The target is a SpoIIAA-like protein from Pontibacter. Its binding site is a mostly helical surface, edged by loops, that mixes nonpolar and polar side chains.

Target sequence: MIIPNKFLKLDYNPTKDILLVDWPNMHSYTLPEVTYIINEVVETVRSYDIKRILTDTRQSKVTVPMEEYAGIINNLALQLASTRLQKFAKLKTPDPDRETISSNAAALVVGSIMYRSFESMEEAIEWLVES

We start from a 74-residue minibinder, two helices joined by a loop: SKKEKKEEKKKLKARLKRLKAFKKREKKQYKENLKIAKKFPNYKQLEKLLKDHHKTNIAALDELIAEVKEKLKQ

Predicted starting complex, target first:
């Protein structure tokens, strides 16, 4: 099921309760624009009471400085912790700084949301549907 | 041309509306994040991180809003 969004590809599987988020290339976006786009994920999770996310950032590029980007990702993690989201799976980017930022943000909300980063879509989906 | 000037002004007005909406959402998100952060034992560290991001994001938004408003005066 495709959920309409101006910036994001949002594909929700209600049977598995997995939201697939395909991130756009954000190389030309400002800090407030990236902040807004990422917050659209939180609003979707709330509106559909989503329990599992699979995010694909493999083709997404960001030019926002990494310190500012970390602030965005920390805010995302805290906002998701206020929802009923249980699991967040990420397909790895080639950028080690972005991987570190994601791990650090997940650590802020340990006990609320389980987080893992994966090389393959199949492994991520298997983990997401585990009890 | 007169058509191009009208179209640019329309685009600028639409962008201004979006930036104001982004600022409103940022303020709401900040308040919510502060409430969520209180659930965690490292609240003081989280409060500092959230406040720094909020200040940076609001400053960027205010600068962009001012730029668009100035262009609309031309």
């Amino acid at each position: 099921m495709i959920i309409p969004n101006k910036f994001l590809k949002l594909d929700y599987n209600p049977t598995k309760d997995i939201l697939l988020v395909d991130w756009p290339n954000m190389h030309s976006y400002t800090l407030p624009e990236v902040t807004y786009i990422i917050n659209e994920v939180v609003e979707t999770v709330r509106s559909y009471d989503i329990k599992r996310i699979l995010t694909d950032t493999r083709q997404s590029k960001v030019t926002v400085p990494m310190e500012e980007y970390a602030g965005i990702i920390n805010n995302l993690a805290l906002q998701l912790a206020s929802t009923r989201l249980q699991k967040f799976a990420k397909l790895k980017t080639p950028d080690p700084d972005r991987e570190t930022i994601s791990s650090n943000a997940a650590a802020l909300v340990v006990g609320s949301i389980m987080y893992r980063s994966f090389e393959s879509m199949e492994e991520a989906i298997e983990w997401l549907v585990e009890s | 041309s007169k058509k191009e000037k009208k179209e640019e002004k329309k685009k600028l007005k639409a962008r201004l509306k979006r930036l104001k909406a982004f600022k409103k959402r940022e303020k709401k998100q900040y308040k919510e994040n502060l409430k969520i952060a209180k659930k965690f034992p490292n609240y003081k560290q989280l409060e500092k991180l959230l406040k720094d991001h909020h200040k940076t994001n609001i400053a960027a938004l205010d600068e962009l809003i001012a730029e668009v408003k100035e262009k609309l005066k031309q």

Every structure here, and every verdict on whether binding rises or falls, is computed rather than measured. Mutations are always in the binder, and each candidate is built on and compared with the baseline, the best design so far.

## Candidate 1: N57V

N57, in the second helix, rests against target P32. Is the N57V variant predicted to strengthen or weaken binding?

It is predicted to strengthen it. V57 meets target L31 instead, although binder H53 loses target N75 and binder T56 loses L31. A small nonpolar side chain probably suits this leucine and proline patch better than an amide does. N57V enters the baseline.

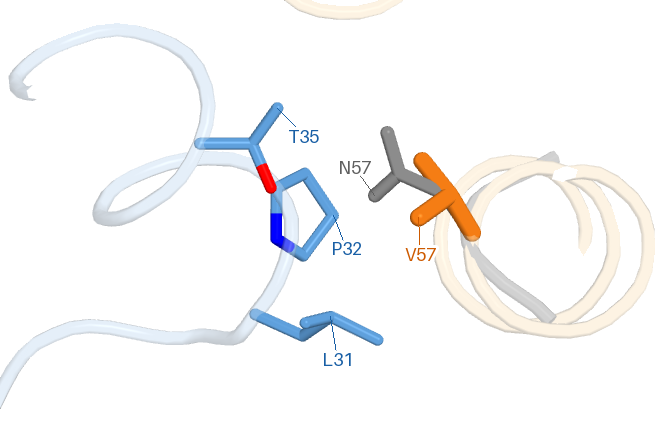
N57V is shown with the old side chain gray, the new one orange, and target L31, P32 and T35 blue. Throughout, dashed lines are the polar contacts of just the one model drawn; only those that persist from model to model count as bonds in the text.

## Candidate 2: A37V/L49T

A37, in the first helix, grazes target L78, while L49, in the second, leans on target L108. Up, down, or flat: predicted binding after A37V/L49T?

Far down, so the baseline stands. No reliable placement of the binder emerges, leaving no contacts to inspect. Threonine may cover L108 poorly, or valine may crowd its neighbours.

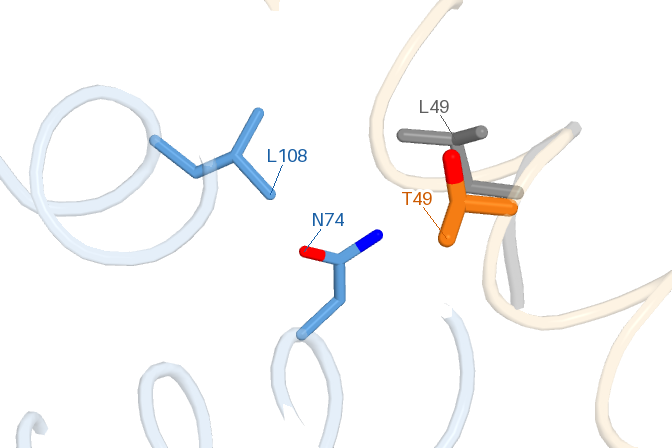
L49T is overlaid on the earlier pose, beside target N74 and L108.

## Candidate 3: R18W/E26L

In the first helix, R18 has no stable partner and E26 only brushes target T35. Would R18W/E26L be expected to mature affinity?

Yes, predicted affinity improves, and both mutations stay. W18 lies against target Y36, and L26 lightly touches T35 and N39. Binder F22 gains target T35, while binder R25 and L64 lose Y36 and T30, respectively. The new aromatic contact plausibly helps, though removing the charge at 26 could matter too.

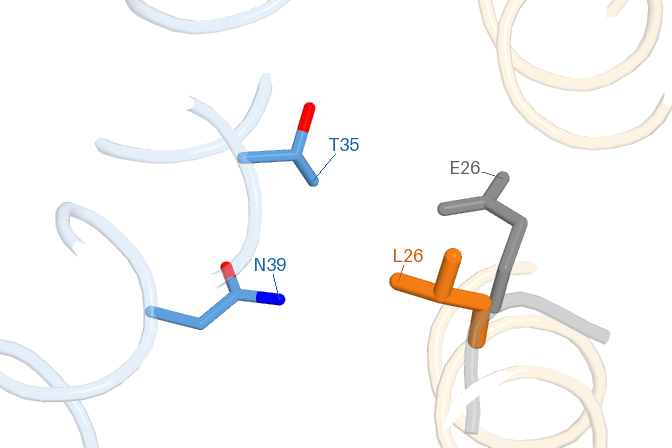
E26L appears with target T35 and N39.

## Candidate 4: H53M/T56M

In the second helix, H53 covers target G71 and I72, and T56 meets target E68. What does H53M/T56M do to computed affinity?

It lowers it, and we keep the baseline. The methionines retain those partners, and M53 adds target L31, so the contacts do not explain the decline. Holding two flexible side chains still may carry a cost.

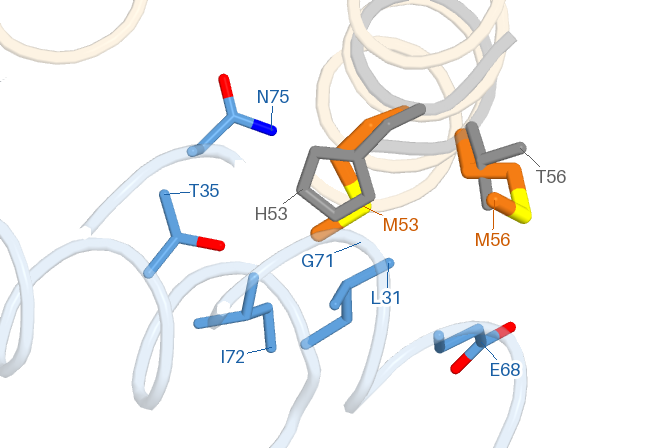
H53M/T56M is drawn among target L31, E68, G71 and I72.

## Candidate 5: R15M/Q29D

On the first helix, R15 skims target E33, while Q29 hydrogen-bonds to target N39 and touches Q79. Suppose we introduce R15M/Q29D. What happens to modelled binding?

It weakens sharply, so neither mutation stays. M15 finds no lasting contact and D29 scarcely reaches N39 or Q79, though contacts with target T35, N75 and S112 appear elsewhere. Aspartate is probably too short to replace glutamine's hydrogen bond, and its charge is costly to shield from water.

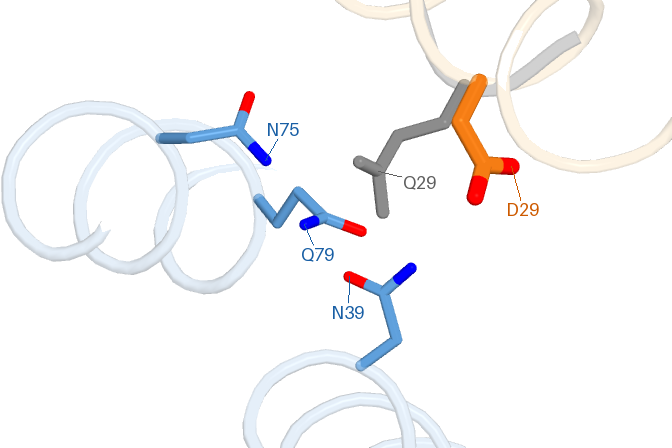
Q29D is shown with target N39, N75 and Q79.

## Candidate 6: F40Q/L50K

F40, in the loop, sits against target L78 and V109, and L50, in the second helix, also meets L78. Is F40Q/L50K predicted to strengthen or weaken binding?

It is predicted to weaken it greatly, and the baseline holds. The complex has no dependable arrangement. Both mutations put polar groups against a nonpolar patch, likely sacrificing the benefit of burying it.

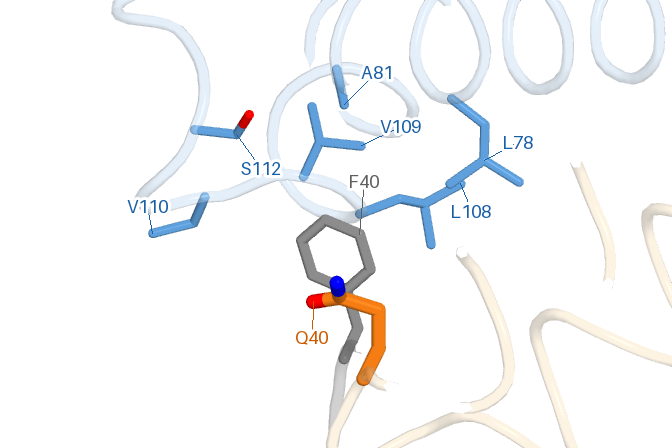
F40Q is laid onto the earlier pose, near target L78, A81, L108 and V109.

## Candidate 7: E32K/A37G/F40K

In the first helix, E32 just reaches target R46 and Q79, and A37 grazes L78. Loop residue F40 covers target L78 and V109. Is predicted binding up, down, or flat after E32K/A37G/F40K?

Down steeply, with no trustworthy bound structure, so all three are dropped. Lysine is presumably a poor substitute for the ring at 40, but glycine can also destabilize a helix, and we cannot separate the effects.

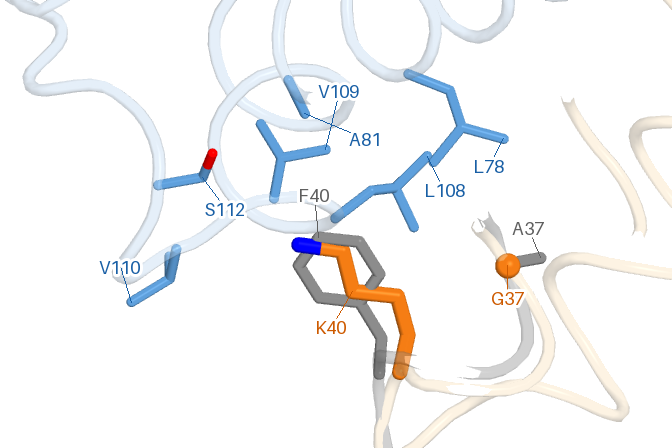
F40K and A37G are superimposed on the earlier pose, with target L78, A81 and V109.

## Candidate 8: N33E/F40L

N33, in the first helix, hydrogen-bonds to target N75 and Q79, and F40 contacts target L78 and V109. Would N33E/F40L count as affinity-maturing in the prediction?

No, predicted affinity erodes badly, and the baseline remains. E33 touches target N75, L78 and Q79 but hydrogen-bonds only to Q79. L40 hardly reaches target L78 and L108, and binder I36 loses target S82. Being nonpolar may not be enough at 40, where the ring's reach seems useful, though the lost hydrogen bond could also contribute.

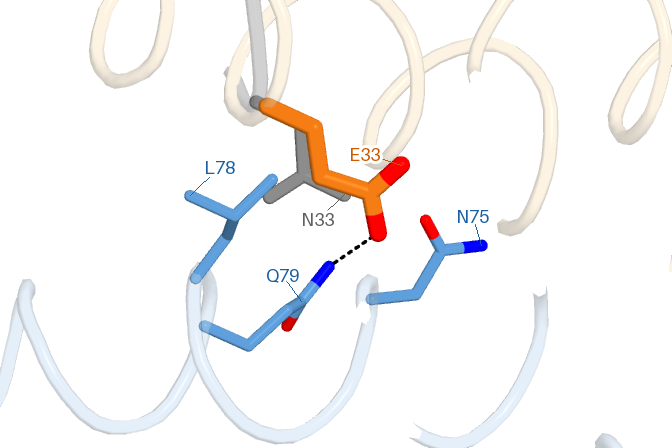
N33E appears beside target N75, L78 and Q79.

## Candidate 9: E32D/I36E

Along the first helix, E32 brushes target R46 and Q79, and I36 rests on target L78 and S82. Tell me what E32D/I36E does to predicted affinity.

It lowers it, so we discard the pair. D32 has no consistent partner, while E36 still meets L78 and S82. A retained contact need not be favorable: a carboxylate probably suits leucine less well than isoleucine does.

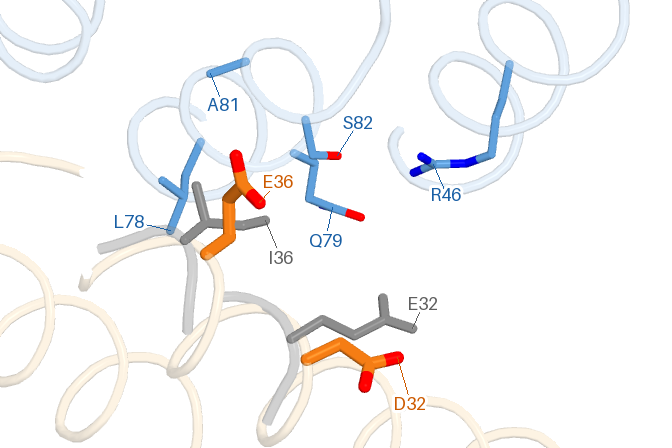
I36E and E32D are shown with target R46, L78, Q79 and S82.

## Candidate 10: H53L/L61A/L64Q

Along the second helix, H53 touches target G71 and I72, while L61 and L64 both meet target P32. Suppose we make H53L/L61A/L64Q. What would binding be expected to do?

It would likely improve, and all three join the baseline. L53 adds target N75, A61 nearly lets go of P32, and Q64 keeps P32 while hydrogen-bonding to target T30. Binder W18 gains target P32 and E33, and binder V57 gains T35. Leucine may fit well over the exposed surface at glycine, and the hydrogen bond may help, but the credit belongs to the group.

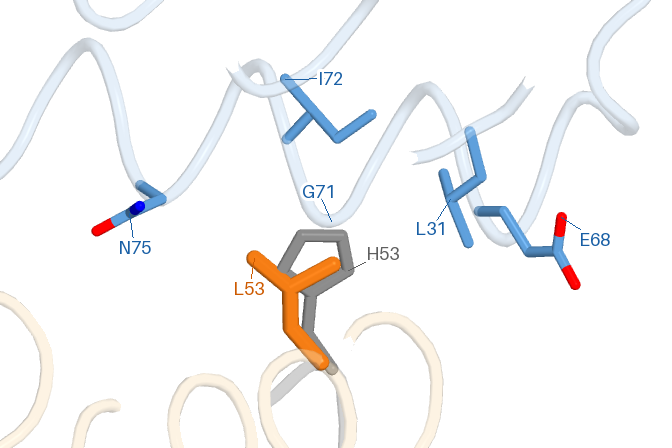
H53L is drawn with target G71, I72 and N75.

## Candidate 11: W18E/R25S

In the first helix, W18 now spans target P32, E33 and Y36, and R25 forms a salt bridge with target E40. Is W18E/R25S predicted to tighten or loosen binding?

It is predicted to loosen it greatly, and the baseline is unchanged. The binder's position becomes uncertain. The pair removes a broad ring and a positive charge, and E18 may also repel target E33.

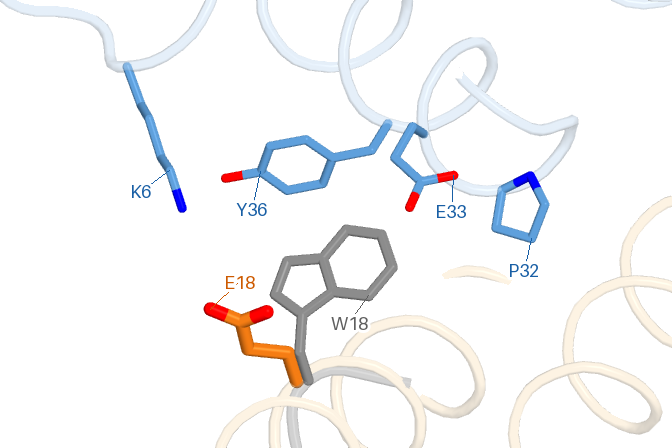
W18E is placed on the earlier pose, beside target K6, P32, E33 and Y36.

## Candidate 12: F22I/A60S

F22, in the first helix, contacts target P32, T35 and Y36. A60, in the second, contacts target L31 and P32. Up, down, or flat: computed binding after F22I/A60S?

Up, and this becomes the baseline. I22 trades T35 for target E33, and S60 keeps only P32. Binder W18 leaves P32 but gains target F7 and a hydrogen bond to E33, while binder R25 exchanges its salt bridge for contact with Y36. The smaller residue at 22 may let the tryptophan settle better, although serine's share is unknown.

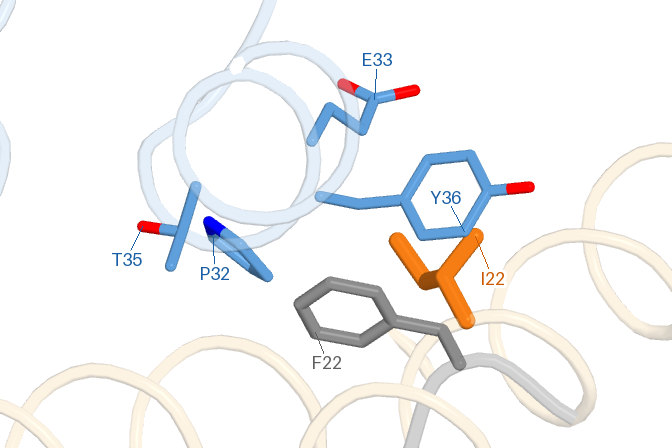
F22I appears among target P32, E33, T35 and Y36.

## Candidate 13: I36L/L49H

I36, in the first helix, meets target L78 and S82, and L49, in the second, meets target L108. Should we expect I36L/L49H to mature affinity?

No, predicted affinity falls a long way, and neither is kept. L36 retains only S82, and H49 has no stable contact. Binder L26 and V57 lose target Y36 and T35, respectively, though binder R25 gains a salt bridge to target E43. Uncovering the two target leucines is a likely cost.

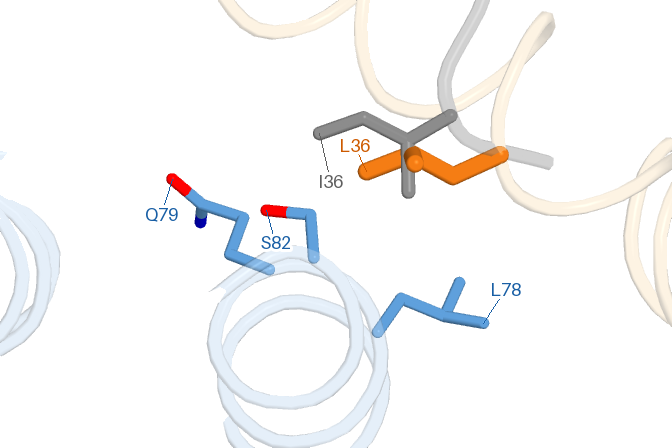
I36L is shown beside target L78, Q79 and S82.

## Candidate 14: L46I/T56I

In the second helix, L46 leans on target L108, and T56 on target L31 and E68. What does L46I/T56I do to modelled affinity?

It lowers it, so the baseline stays. I46 switches to target L78, while I56 keeps the same partners. Binder N42 loses its hydrogen bond to the L108 backbone, and binder L53 and V57 lose target N75 and T35. Isoleucine branches nearer the backbone than leucine, which may shift the helix at 46.

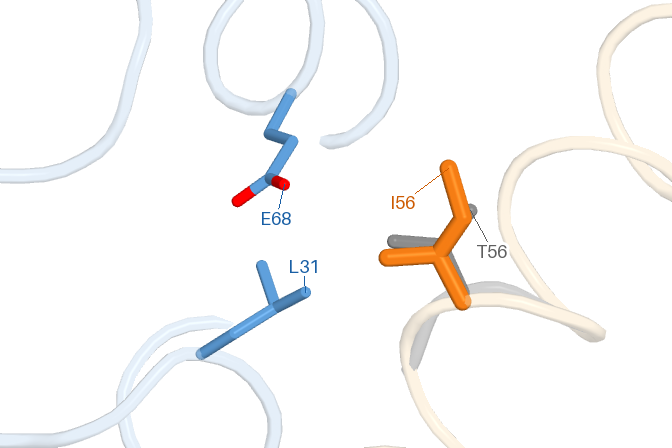
T56I is drawn with target L31 and E68.

## Candidate 15: F40L/L53E/S60A

The loop's F40 now covers target L78, A81 and V109. In the second helix, L53 spans target G71, I72 and N75, and S60 touches P32. Suppose F40L/L53E/S60A is introduced. How does predicted binding respond?

It weakens greatly, and we retain the baseline. L40 only skims target L78 and L108, and E53 keeps just G71, although A60 regains L31. Binder N42 and L49 lose target L108, and binder L26 loses Y36. Reduced nonpolar coverage at 40 and 53 is a plausible cause.

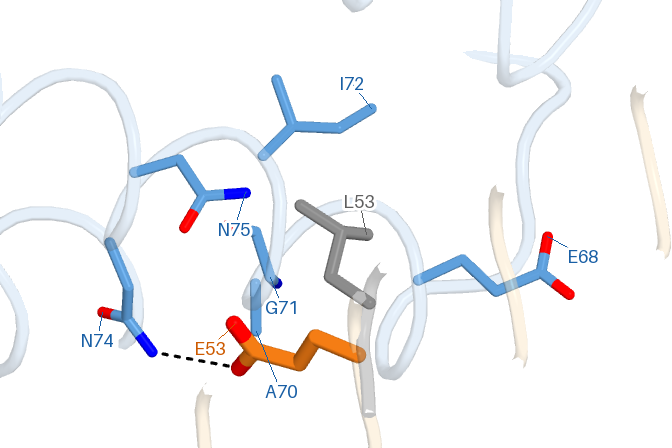
L53E appears with target E68, G71, I72 and N75.

## Candidate 16: L49F/Q64R

In the second helix, L49 touches target L108, and Q64 hydrogen-bonds to target T30. Is L49F/Q64R predicted to strengthen or weaken binding?

It is predicted to weaken it substantially, so both are set aside. F49 leaves L108 for target G71, N74, N75 and L78, and R64 touches T30 without the hydrogen bond. Binder L46 and S60 gain contacts, but binder W18, I36 and N42 lose theirs with target E33, L78 and L108, respectively. The bulky ring may win its new partners by displacing the rest of the interface.

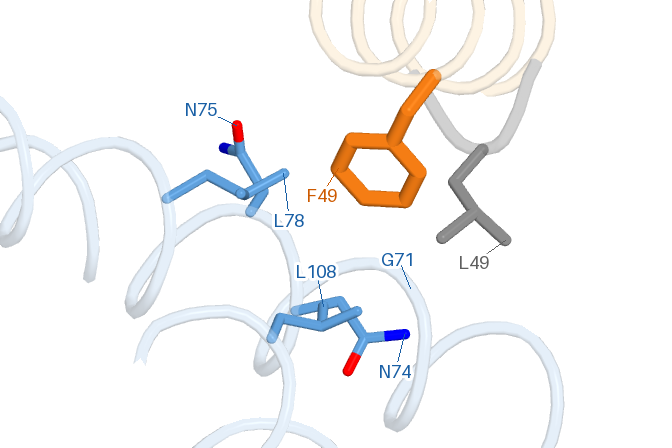
L49F is shown among target G71, N74, N75, L78 and L108.

## Candidate 17: N42D/L50F

N42, in the loop, hydrogen-bonds to the backbone of target L108, and L50, in the second helix, rests on target L78. Up, down, or flat: predicted binding after N42D/L50F?

Far down, and the baseline stands. D42 makes no lasting contact, while F50 meets target N75 and L78. Binder I36 gains target Q79, but binder L49, L53 and T56 lose L108, N75 and E68, respectively. Aspartate's side chain cannot donate a hydrogen bond as asparagine's does, which probably releases the loop, and the ring may add crowding.

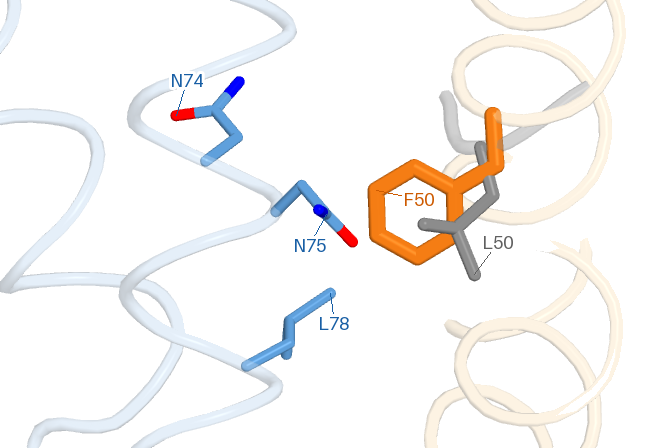
L50F is drawn beside target N74, N75 and L78.

## What the target wants

The best design is candidate 12, which carries R18W/F22I/E26L/H53L/N57V/A60S/L61A/L64Q. It is predicted to bind far better than the start, with a confidently modelled interface.

Final sequence: SKKEKKEEKKKLKARLKWLKAIKKRLKKQYKENLKIAKKFPNYKQLEKLLKDLHKTVIASADEQIAEVKEKLKQ

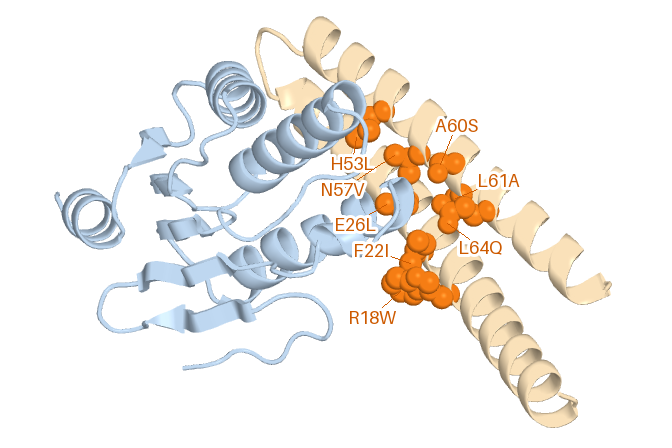
The final complex shows the target in pale blue and the binder in pale orange, with side chains that differ from the start as orange spheres.

Around target L78, L108 and V109, the predictions favor a closely fitted nonpolar cluster on the binder: phenylalanine at 40, isoleucine at 36, and leucines at 46, 49 and 50. Around target L31, P32 and Y36, they favor tryptophan at 18 and aliphatic residues at 22, 26 and 57, with small residues at 60 and 61. Leucine at 53 covers target G71 and I72, beside a modest threonine at 56.

Neutral amides are favored opposite polar groups: binder Q29 against target N39, N33 against N75, N42 against the L108 backbone, and Q64 against T30.

The predictions argue against putting charges or polar groups into the nonpolar cluster, turning those amides into acids, or enlarging 49 and 50 to aromatic rings. Even swaps between leucine and isoleucine appear in poorer candidates, suggesting that shape matters alongside hydrophobicity. Only N57V is tested alone, so the other preferences are inferred from mutations made together.